Substitutions in a minibinder against coiled-coil-helix-coiled-coil-helix domain-containing protein 7

This site presents aromatic and aliphatic side chains interspersed with amides and positive charges, so a binder must cover nonpolar surface while accommodating polar groups that would otherwise face water. The target is coiled-coil-helix-coiled-coil-helix domain-containing protein 7 from Pancrustacea, possibly a single domain of it, and the binder has 91 residues.

Target sequence: MPRNQNAEQDNPCLKEQELSFKCLNKNNFDRDKCEIYFANYNNCKEFWNKVKTERRAKGIAPYLPPLEERDGIKAEYMKGKPQQS

Starting binder sequence: SKEKKALQAKYSGIGQRIFAVVKAEAIAAGKDLGDPAVQQELAKKTISALRRVMRAAGVSKAMRKEIVKRMLARLEVALGATFNEEDFPDN

Folding the sequences together gives this model.
């Protein structure tokens, strides 16, 4: 993984991570009060790990899609699967 | 209480500085921060060092447990990991 100041390029779940930190800071780092944010962050990580695994298996580099493609990939996934409500 | 929150804030800051050093060392050693074993190692190093500082300062065992629990939550988000407090016993 490249070292760099482009955290968003290396972390497709940066927004979810930031939301989890925000909740922790607001709640004196009480993880139990932030469980829904942690769950959302975990779901994001699992999704992108699946995408990377599929691309690696197909030999499609870069395995983590470029930033510009990520919204489209998320949208296509949502069309193909029902979301929990 | 104000005193409890001040102590938590103090050692949260110290823990964050310890983690920055531990993380930098791992990066310099070429370790993969996405590897769960590396994530566990970094958390263990950070918590162990934080405990040593707190014991030397006379922080009570109950207070050290609370501070460590909160630091682990921060490390989970920072590393993208999940930690079980029982994997970090007070040594």
């Amino acid at each position: 993984m490249p070292r760099n100041q482009n955290a968003e390029q290396d972390n497709p779940c940066l927004k979810e991570q930031e939301l989890s930190f925000k909740c922790l800071n607001k709640n004196n780092f009480d993880r139990d009060k932030c469980e829904i944010y942690f769950a959302n962050y975990n779901n994001c990580k699992e999704f992108w790990n699946k995408v990377k695994t599929e691309r690696r298996a197909k030999g499609i580099a870069p395995y983590l899609p470029p930033l510009e493609e990520r919204d489209g990939i998320k949208a296509e996934y949502m069309k193909g699967k029902p979301q929990q409500s | 209480s104000k005193e409890k929150k001040a102590l938590q804030a103090k050692y949260s800051g110290i823990g964050q500085r310890i983690f920055a050093v531990v993380k930098a060392e791992a990066i310099a050693a070429g370790k993969d921060l996405g590897d769960p074993a590396v994530q566990q190692e970094l958390a263990k190093k950070t918590i162990s060092a934080l405990r040593r500082v707190m014991r030397a300062a006379g922080v009570s065992k109950a207070m050290r447990k609370e501070i460590v629990k909160r630091m682990l939550a921060r490390l989970e988000v920072a590393l993208g990991a999940t930690f079980n407090e029982e994997d970090f016993p007070d040594n």

All structures and binding effects described here are computed and would need confirming by experiment. Each variant is built on the working design, meaning the best binder up to that point, and compared with it.

1. V77Y replaces a valine in binder helix 3 that nestles among target Gln17, Ser20, Phe21, Phe38 and Tyr41, with backbone hydrogen bonds to Gln17 and Tyr41. The variant is predicted to underperform the working design by a wide margin. No reliable bound arrangement emerges, plausibly because a phenol ring is too large for this pocket.

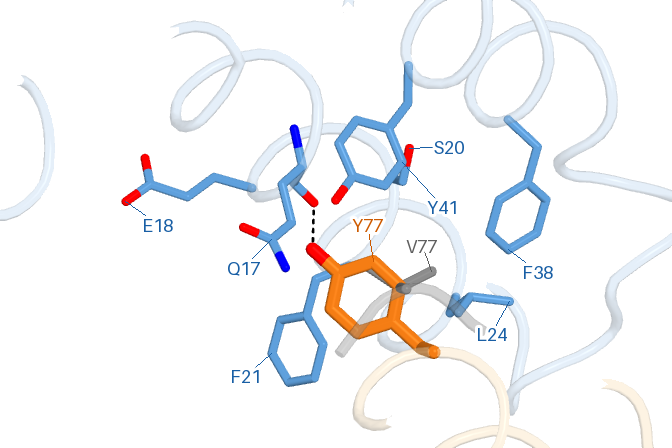
V77Y, with the old side chain in gray, the new one in orange and target residues, including Phe21, Phe38 and Tyr41, in blue. Only one of the repeated predictions is pictured each time, with dashes for its possible hydrogen bonds; the text follows the consensus of the predictions, so the two can differ.

2. R70A truncates a helix 3 arginine that hydrogen-bonds to the backbone of target Asn28 and lies against Phe29. According to the model, this likely diminishes binding greatly. The binder cannot be placed with confidence, and alanine presumably lacks both the reach and the donor group to hold this target loop.

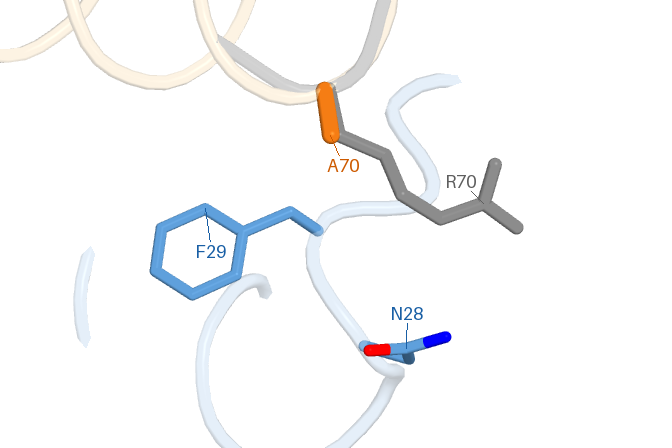
R70A overlaid on the earlier design's pose, beside target Asn28 and Phe29.

3. A73Q/T82S alters a helix 3 alanine resting on target Arg31 and a loop threonine that grazes target Asn42. The pair would seem to leave predicted affinity much lower. The complex is poorly defined. Glutamine may crowd a space suited to a methyl group, but neither substitution is tested alone.

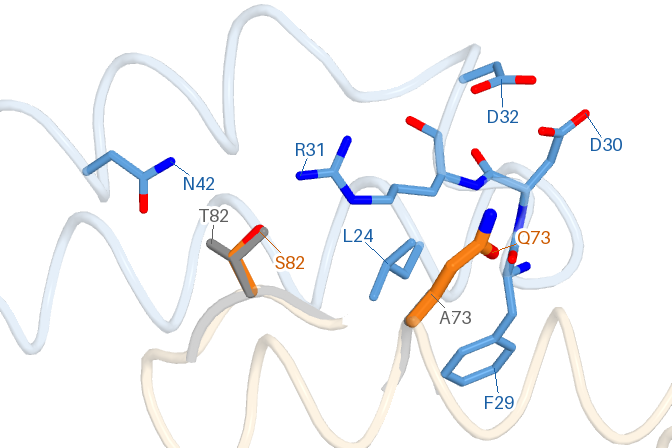
A73Q/T82S overlaid on the earlier design's pose, near target Leu24, Arg31 and Asn42.

4. E76W exchanges a helix 3 glutamate that forms a salt bridge with target Arg31 and leans on Phe38. Taken on its own, it appears to disfavor modelled binding strongly. No dependable pose is found, perhaps because the bulky, neutral indole leaves the arginine without its countercharge.

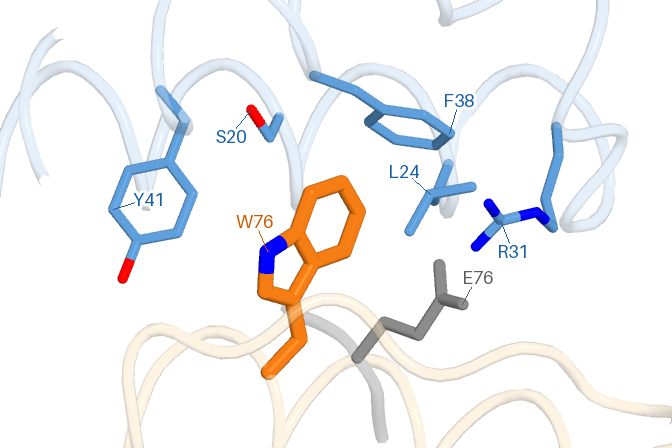
E76W with target Arg31, Phe38 and Tyr41.

5. R74Y replaces a helix 3 arginine that hydrogen-bonds to target Asn25 and contacts Phe29. It yields a binder predicted to grip the target more firmly, and this becomes the working design. Tyrosine gives up the hydrogen bond and lies against both target Phe21 and Phe29. An uncharged, less flexible side chain probably suits this aromatic patch better than arginine does.

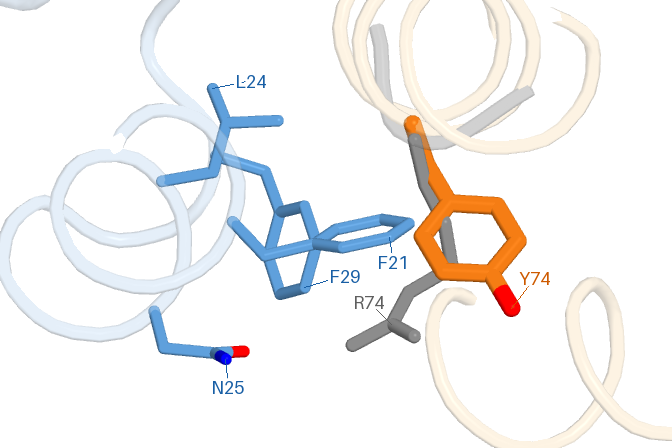
R74Y with target Phe21, Asn25 and Phe29.

6. E76V puts valine in place of the glutamate that engages target Arg31 and Phe38. Its computed standing is far below that of the working design. Valine still meets Phe38 but forms no salt bridge, which suggests that nonpolar contact alone is insufficient here.

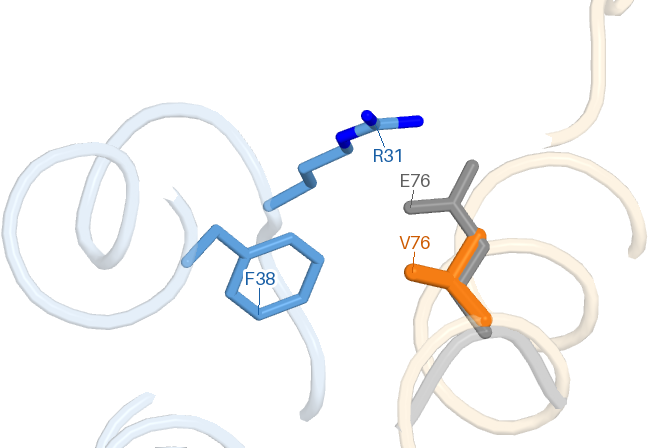
E76V with target Arg31 and Phe38.

7. E76W/A81D changes the same glutamate together with a loop alanine that brushes target Lys45. The model indicates that binding is likely much diminished. Tryptophan contacts target Phe38 and Tyr41 without the salt bridge, while aspartate only skims Lys45. Binder Gln16 gains contact with target Phe29, and binder Ala73 loses target Leu24. Given variant 4, E76W is the likelier cause.

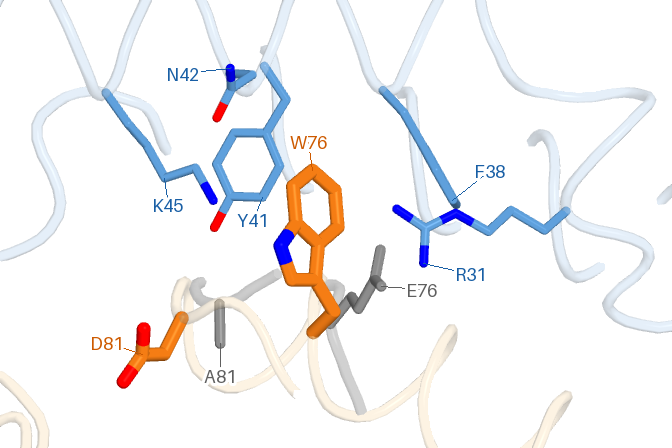
E76W/A81D with target Arg31, Phe38, Tyr41 and Lys45.

8. Y74V shrinks the residue spanning target Phe21 and Phe29. Predicted affinity would seem to stay about where it was, and tyrosine is retained. Valine touches only Phe29, implying that neither an aromatic ring nor the Phe21 contact is essential at this position.

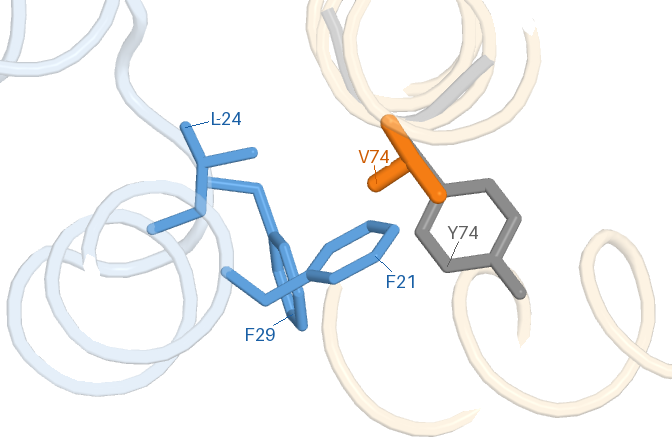
Y74V with target Phe21, Leu24 and Phe29.

9. Y74G removes the side chain lying on target Phe21 and Phe29 altogether. By itself, it appears highly unfavorable to computed binding. The binder's placement becomes uncertain. Unlike valine, glycine offers Phe29 no side chain, and it may also destabilize helix 3.

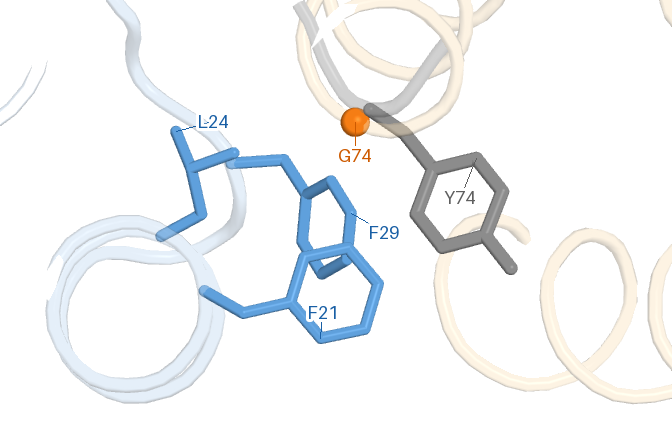
Y74G with target Phe21, Leu24 and Phe29.

10. A9Q/T82N changes a helix 1 alanine with no persistent target contact and the loop threonine at the edge of target Asn42. The resulting binder is expected to hold the target more firmly, and both substitutions are carried forward. Binder Gln9 finds no steady partner, and binder Asn82 only brushes target Arg31 and Asn42. These contacts do not explain the gain, and neither substitution can be credited alone.

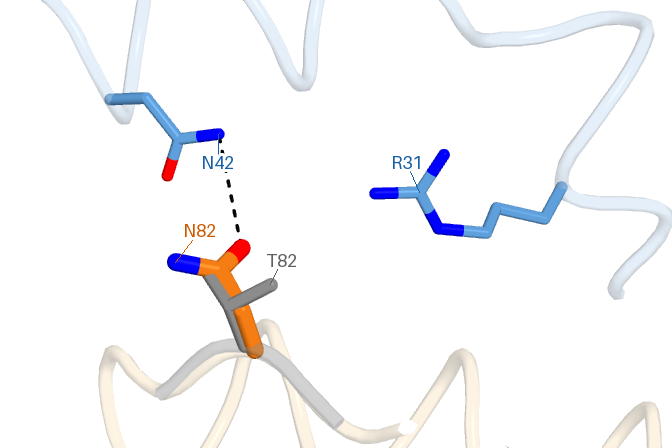
T82N with target Arg31 and Asn42.

11. V77R replaces the valine enclosed by target Gln17, Ser20, Phe21 and Phe38. In the predictions it falls far short of the working design. No credible complex results, consistent with the cost of forcing a long, charged side chain into a tight, largely aromatic pocket.

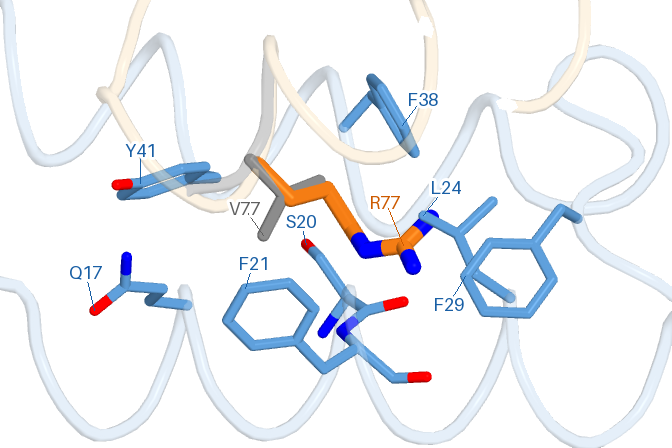
V77R overlaid on the earlier design's pose, among target Gln17, Phe21, Phe38 and Tyr41.

12. Q16E places a charge on a helix 1 residue in marginal contact with target Phe29. Going by the model, it likely diminishes binding. The glutamate and binder Ser12 now both lie against Phe29, but binder Ala73 loses target Leu24 and binder Glu76 loses target Phe38. The added helix 1 contact may come at the expense of how helix 3 sits.

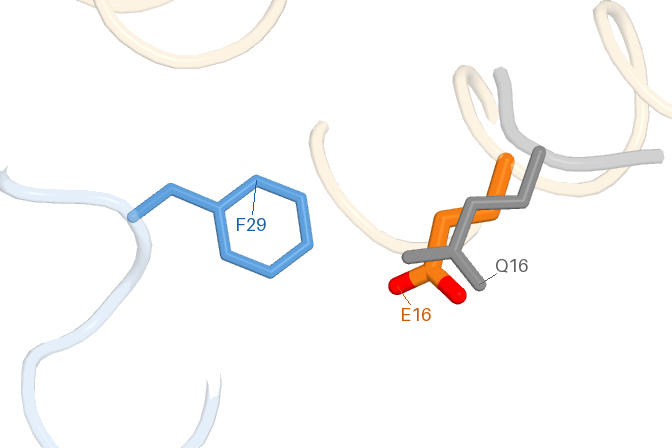
Q16E beside target Phe29.

13. E76D shortens by one methylene the acid that meets target Arg31 and Phe38. This would seem to leave computed affinity far lower. The salt bridge survives, but the Phe38 contact disappears, as does that between binder Ala73 and target Leu24. Read alongside the valine and tryptophan variants, this suggests that the position needs glutamate's charge and length together.

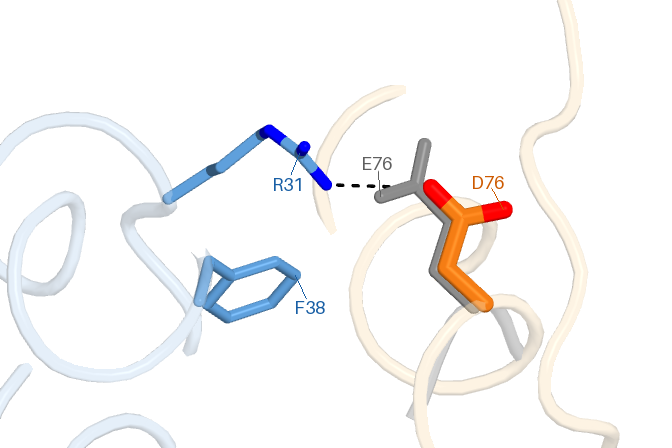
E76D with target Arg31 and Phe38.

14. V77L adds one carbon to the pocket valine, whose backbone bonds to target Gln17 and Tyr41. In isolation, it appears to disfavor predicted binding sharply. Leucine reaches target Leu24 and lies against Tyr41, but the hydrogen bond to Tyr41 and the packing against Gln17 are lost, and binder Ala78 parts from target Phe21. Even modest extra bulk probably displaces the helix.

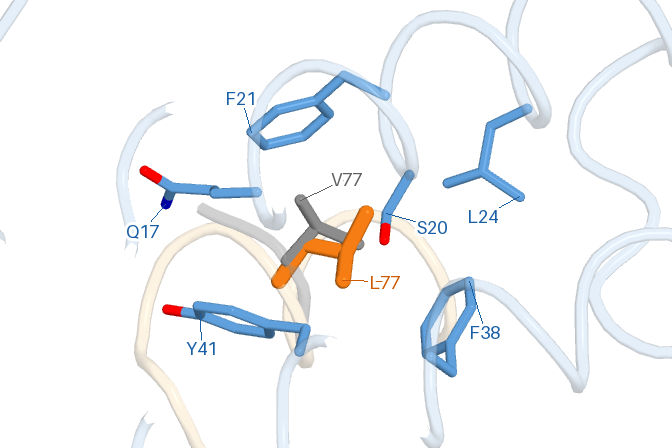
V77L among target Gln17, Phe21, Leu24, Phe38 and Tyr41.

15. K5R/Y74M alters a helix 1 lysine that scarcely reaches target Asn28 and the tyrosine on target Phe21 and Phe29. It yields a binder modelled to grip far less firmly, with no well-defined pose. Flexible methionine may cover the aromatic patch less well than tyrosine or valine, but its effect cannot be separated from that of K5R.

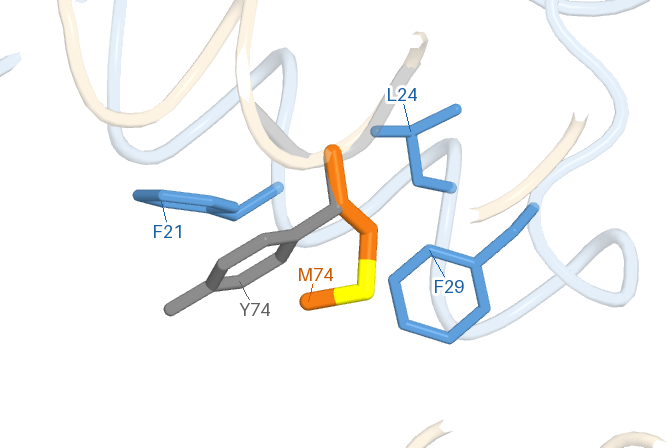
Y74M overlaid on the earlier design's pose, with target Phe21, Leu24 and Phe29.

16. G13A adds a methyl group at a helix 1 position that has no lasting target contact. The variant is predicted to roughly match the working design, so glycine stays. Alanine likewise makes no steady contact, and its greater helix propensity brings no evident benefit.

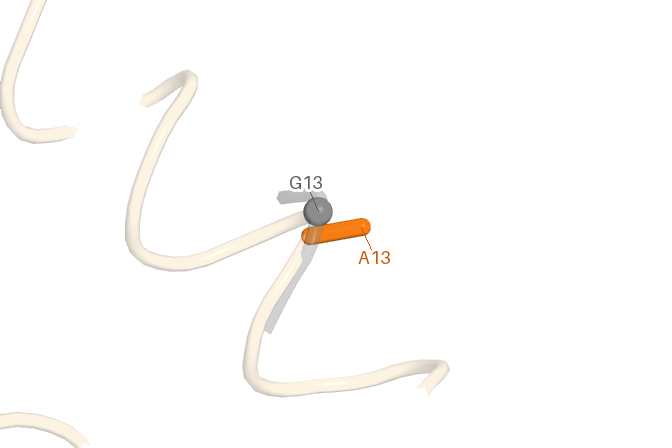
G13A, with no target residue near enough to be drawn.

17. R70K/V77L changes both the arginine on target Asn28 and Phe29 and the valine in the pocket by target Phe21 and Phe38. From what the model says, binding likely falls steeply. Lysine keeps the hydrogen bond to the Asn28 backbone and rests against Asn28 and Phe29. Leucine again loses the bond to target Tyr41, and binder Ala78 leaves Phe21. V77L could account for the whole decline, so the tolerance for lysine remains unknown.

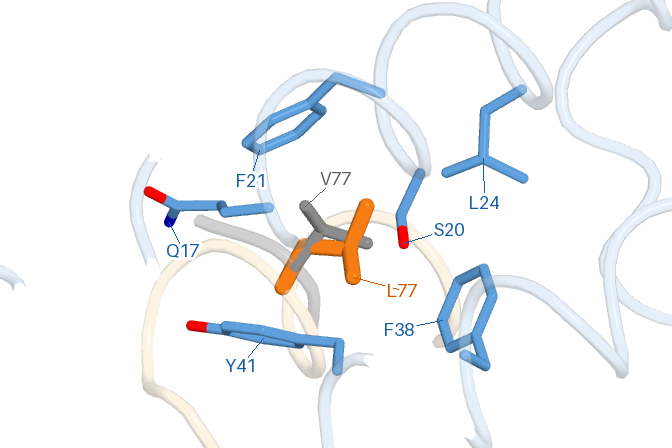
V77L with target Gln17, Ser20, Phe21, Phe38 and Tyr41.

18. A81N introduces an amide at the loop position bordering target Lys45. It would seem to leave expected affinity about unchanged, and it is not adopted. Asparagine still only grazes Lys45, and a new contact between binder Ser12 and target Phe29 makes no apparent difference.

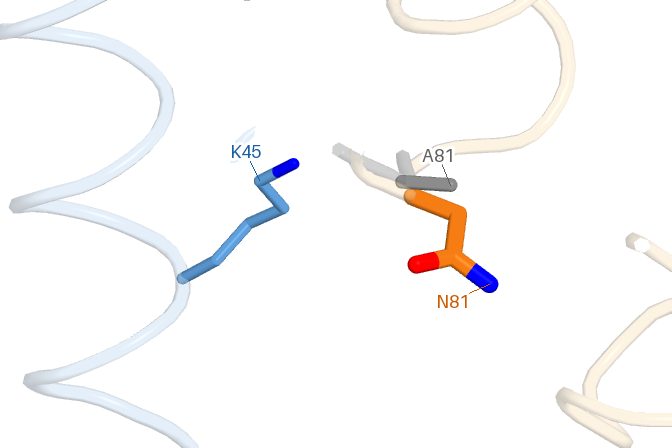
A81N beside target Lys45.

19. S12V replaces a helix 1 serine that lightly touches target Phe29. Taken on its own, it appears to favor modelled binding, and it is kept. Valine settles against the ring, probably supplying nonpolar cover that a small hydroxyl side chain cannot.

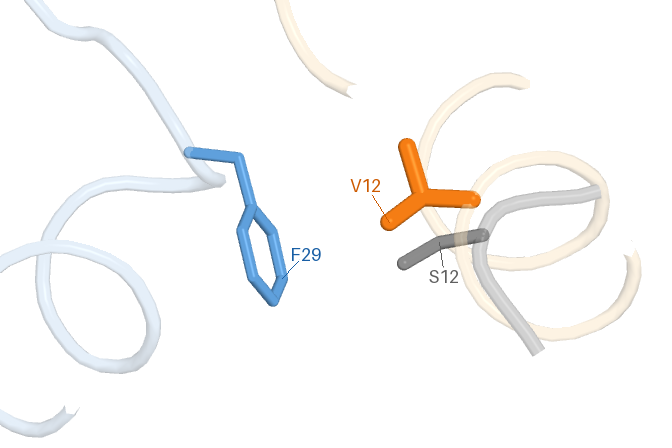
S12V beside target Phe29.

The best design overall carries A9Q/S12V/R74Y/T82N. It is predicted to bind far better than the starting design, and its interface is modelled with confidence.

Final binder sequence: SKEKKALQQKYVGIGQRIFAVVKAEAIAAGKDLGDPAVQQELAKKTISALRRVMRAAGVSKAMRKEIVKRMLAYLEVALGANFNEEDFPDN

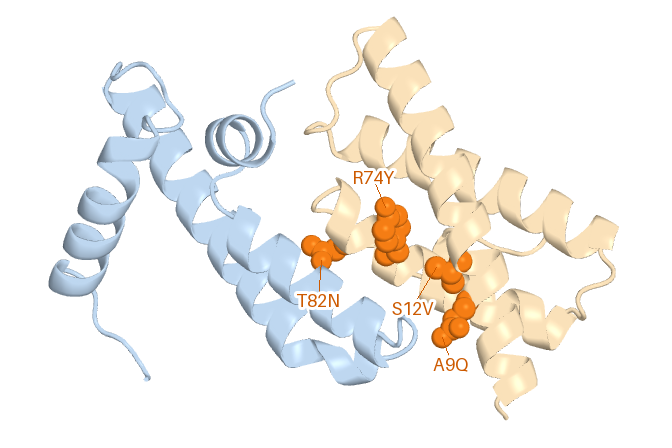
The whole final complex, with the target in pale blue, the binder in pale orange and the side chains that differ from the start as orange spheres.

The predictions favor a binder whose helix 3 fits the target closely. Position 77 calls for a compact valine in the pocket lined by target Phe21, Phe38 and Tyr41, with its backbone bonded to Gln17 and Tyr41. Position 76 calls for glutamate, which both pairs with target Arg31 and reaches Phe38. Binder Arg70 provides a long hydrogen-bond donor for the backbone of target Asn28, while the small binder residues Ala73 and Ala78 sit against target Leu24 and Phe21, respectively.

Around target Phe29, the predictions favor uncharged, fairly rigid side chains: tyrosine or valine at binder position 74 and valine at 12. Polar contacts complete the final model, with binder Gln8 bonded to target Asn28, binder Asn82 to target Asn42, and the backbone of binder Gly80 to target Lys45. The predictions argue against enlarging residue 77, shortening or neutralizing residue 76, cutting residue 70 to alanine or 74 to glycine, and placing glutamate at 16. At the center of this site, even conservative exchanges such as valine to leucine or glutamate to aspartate carry a large predicted cost.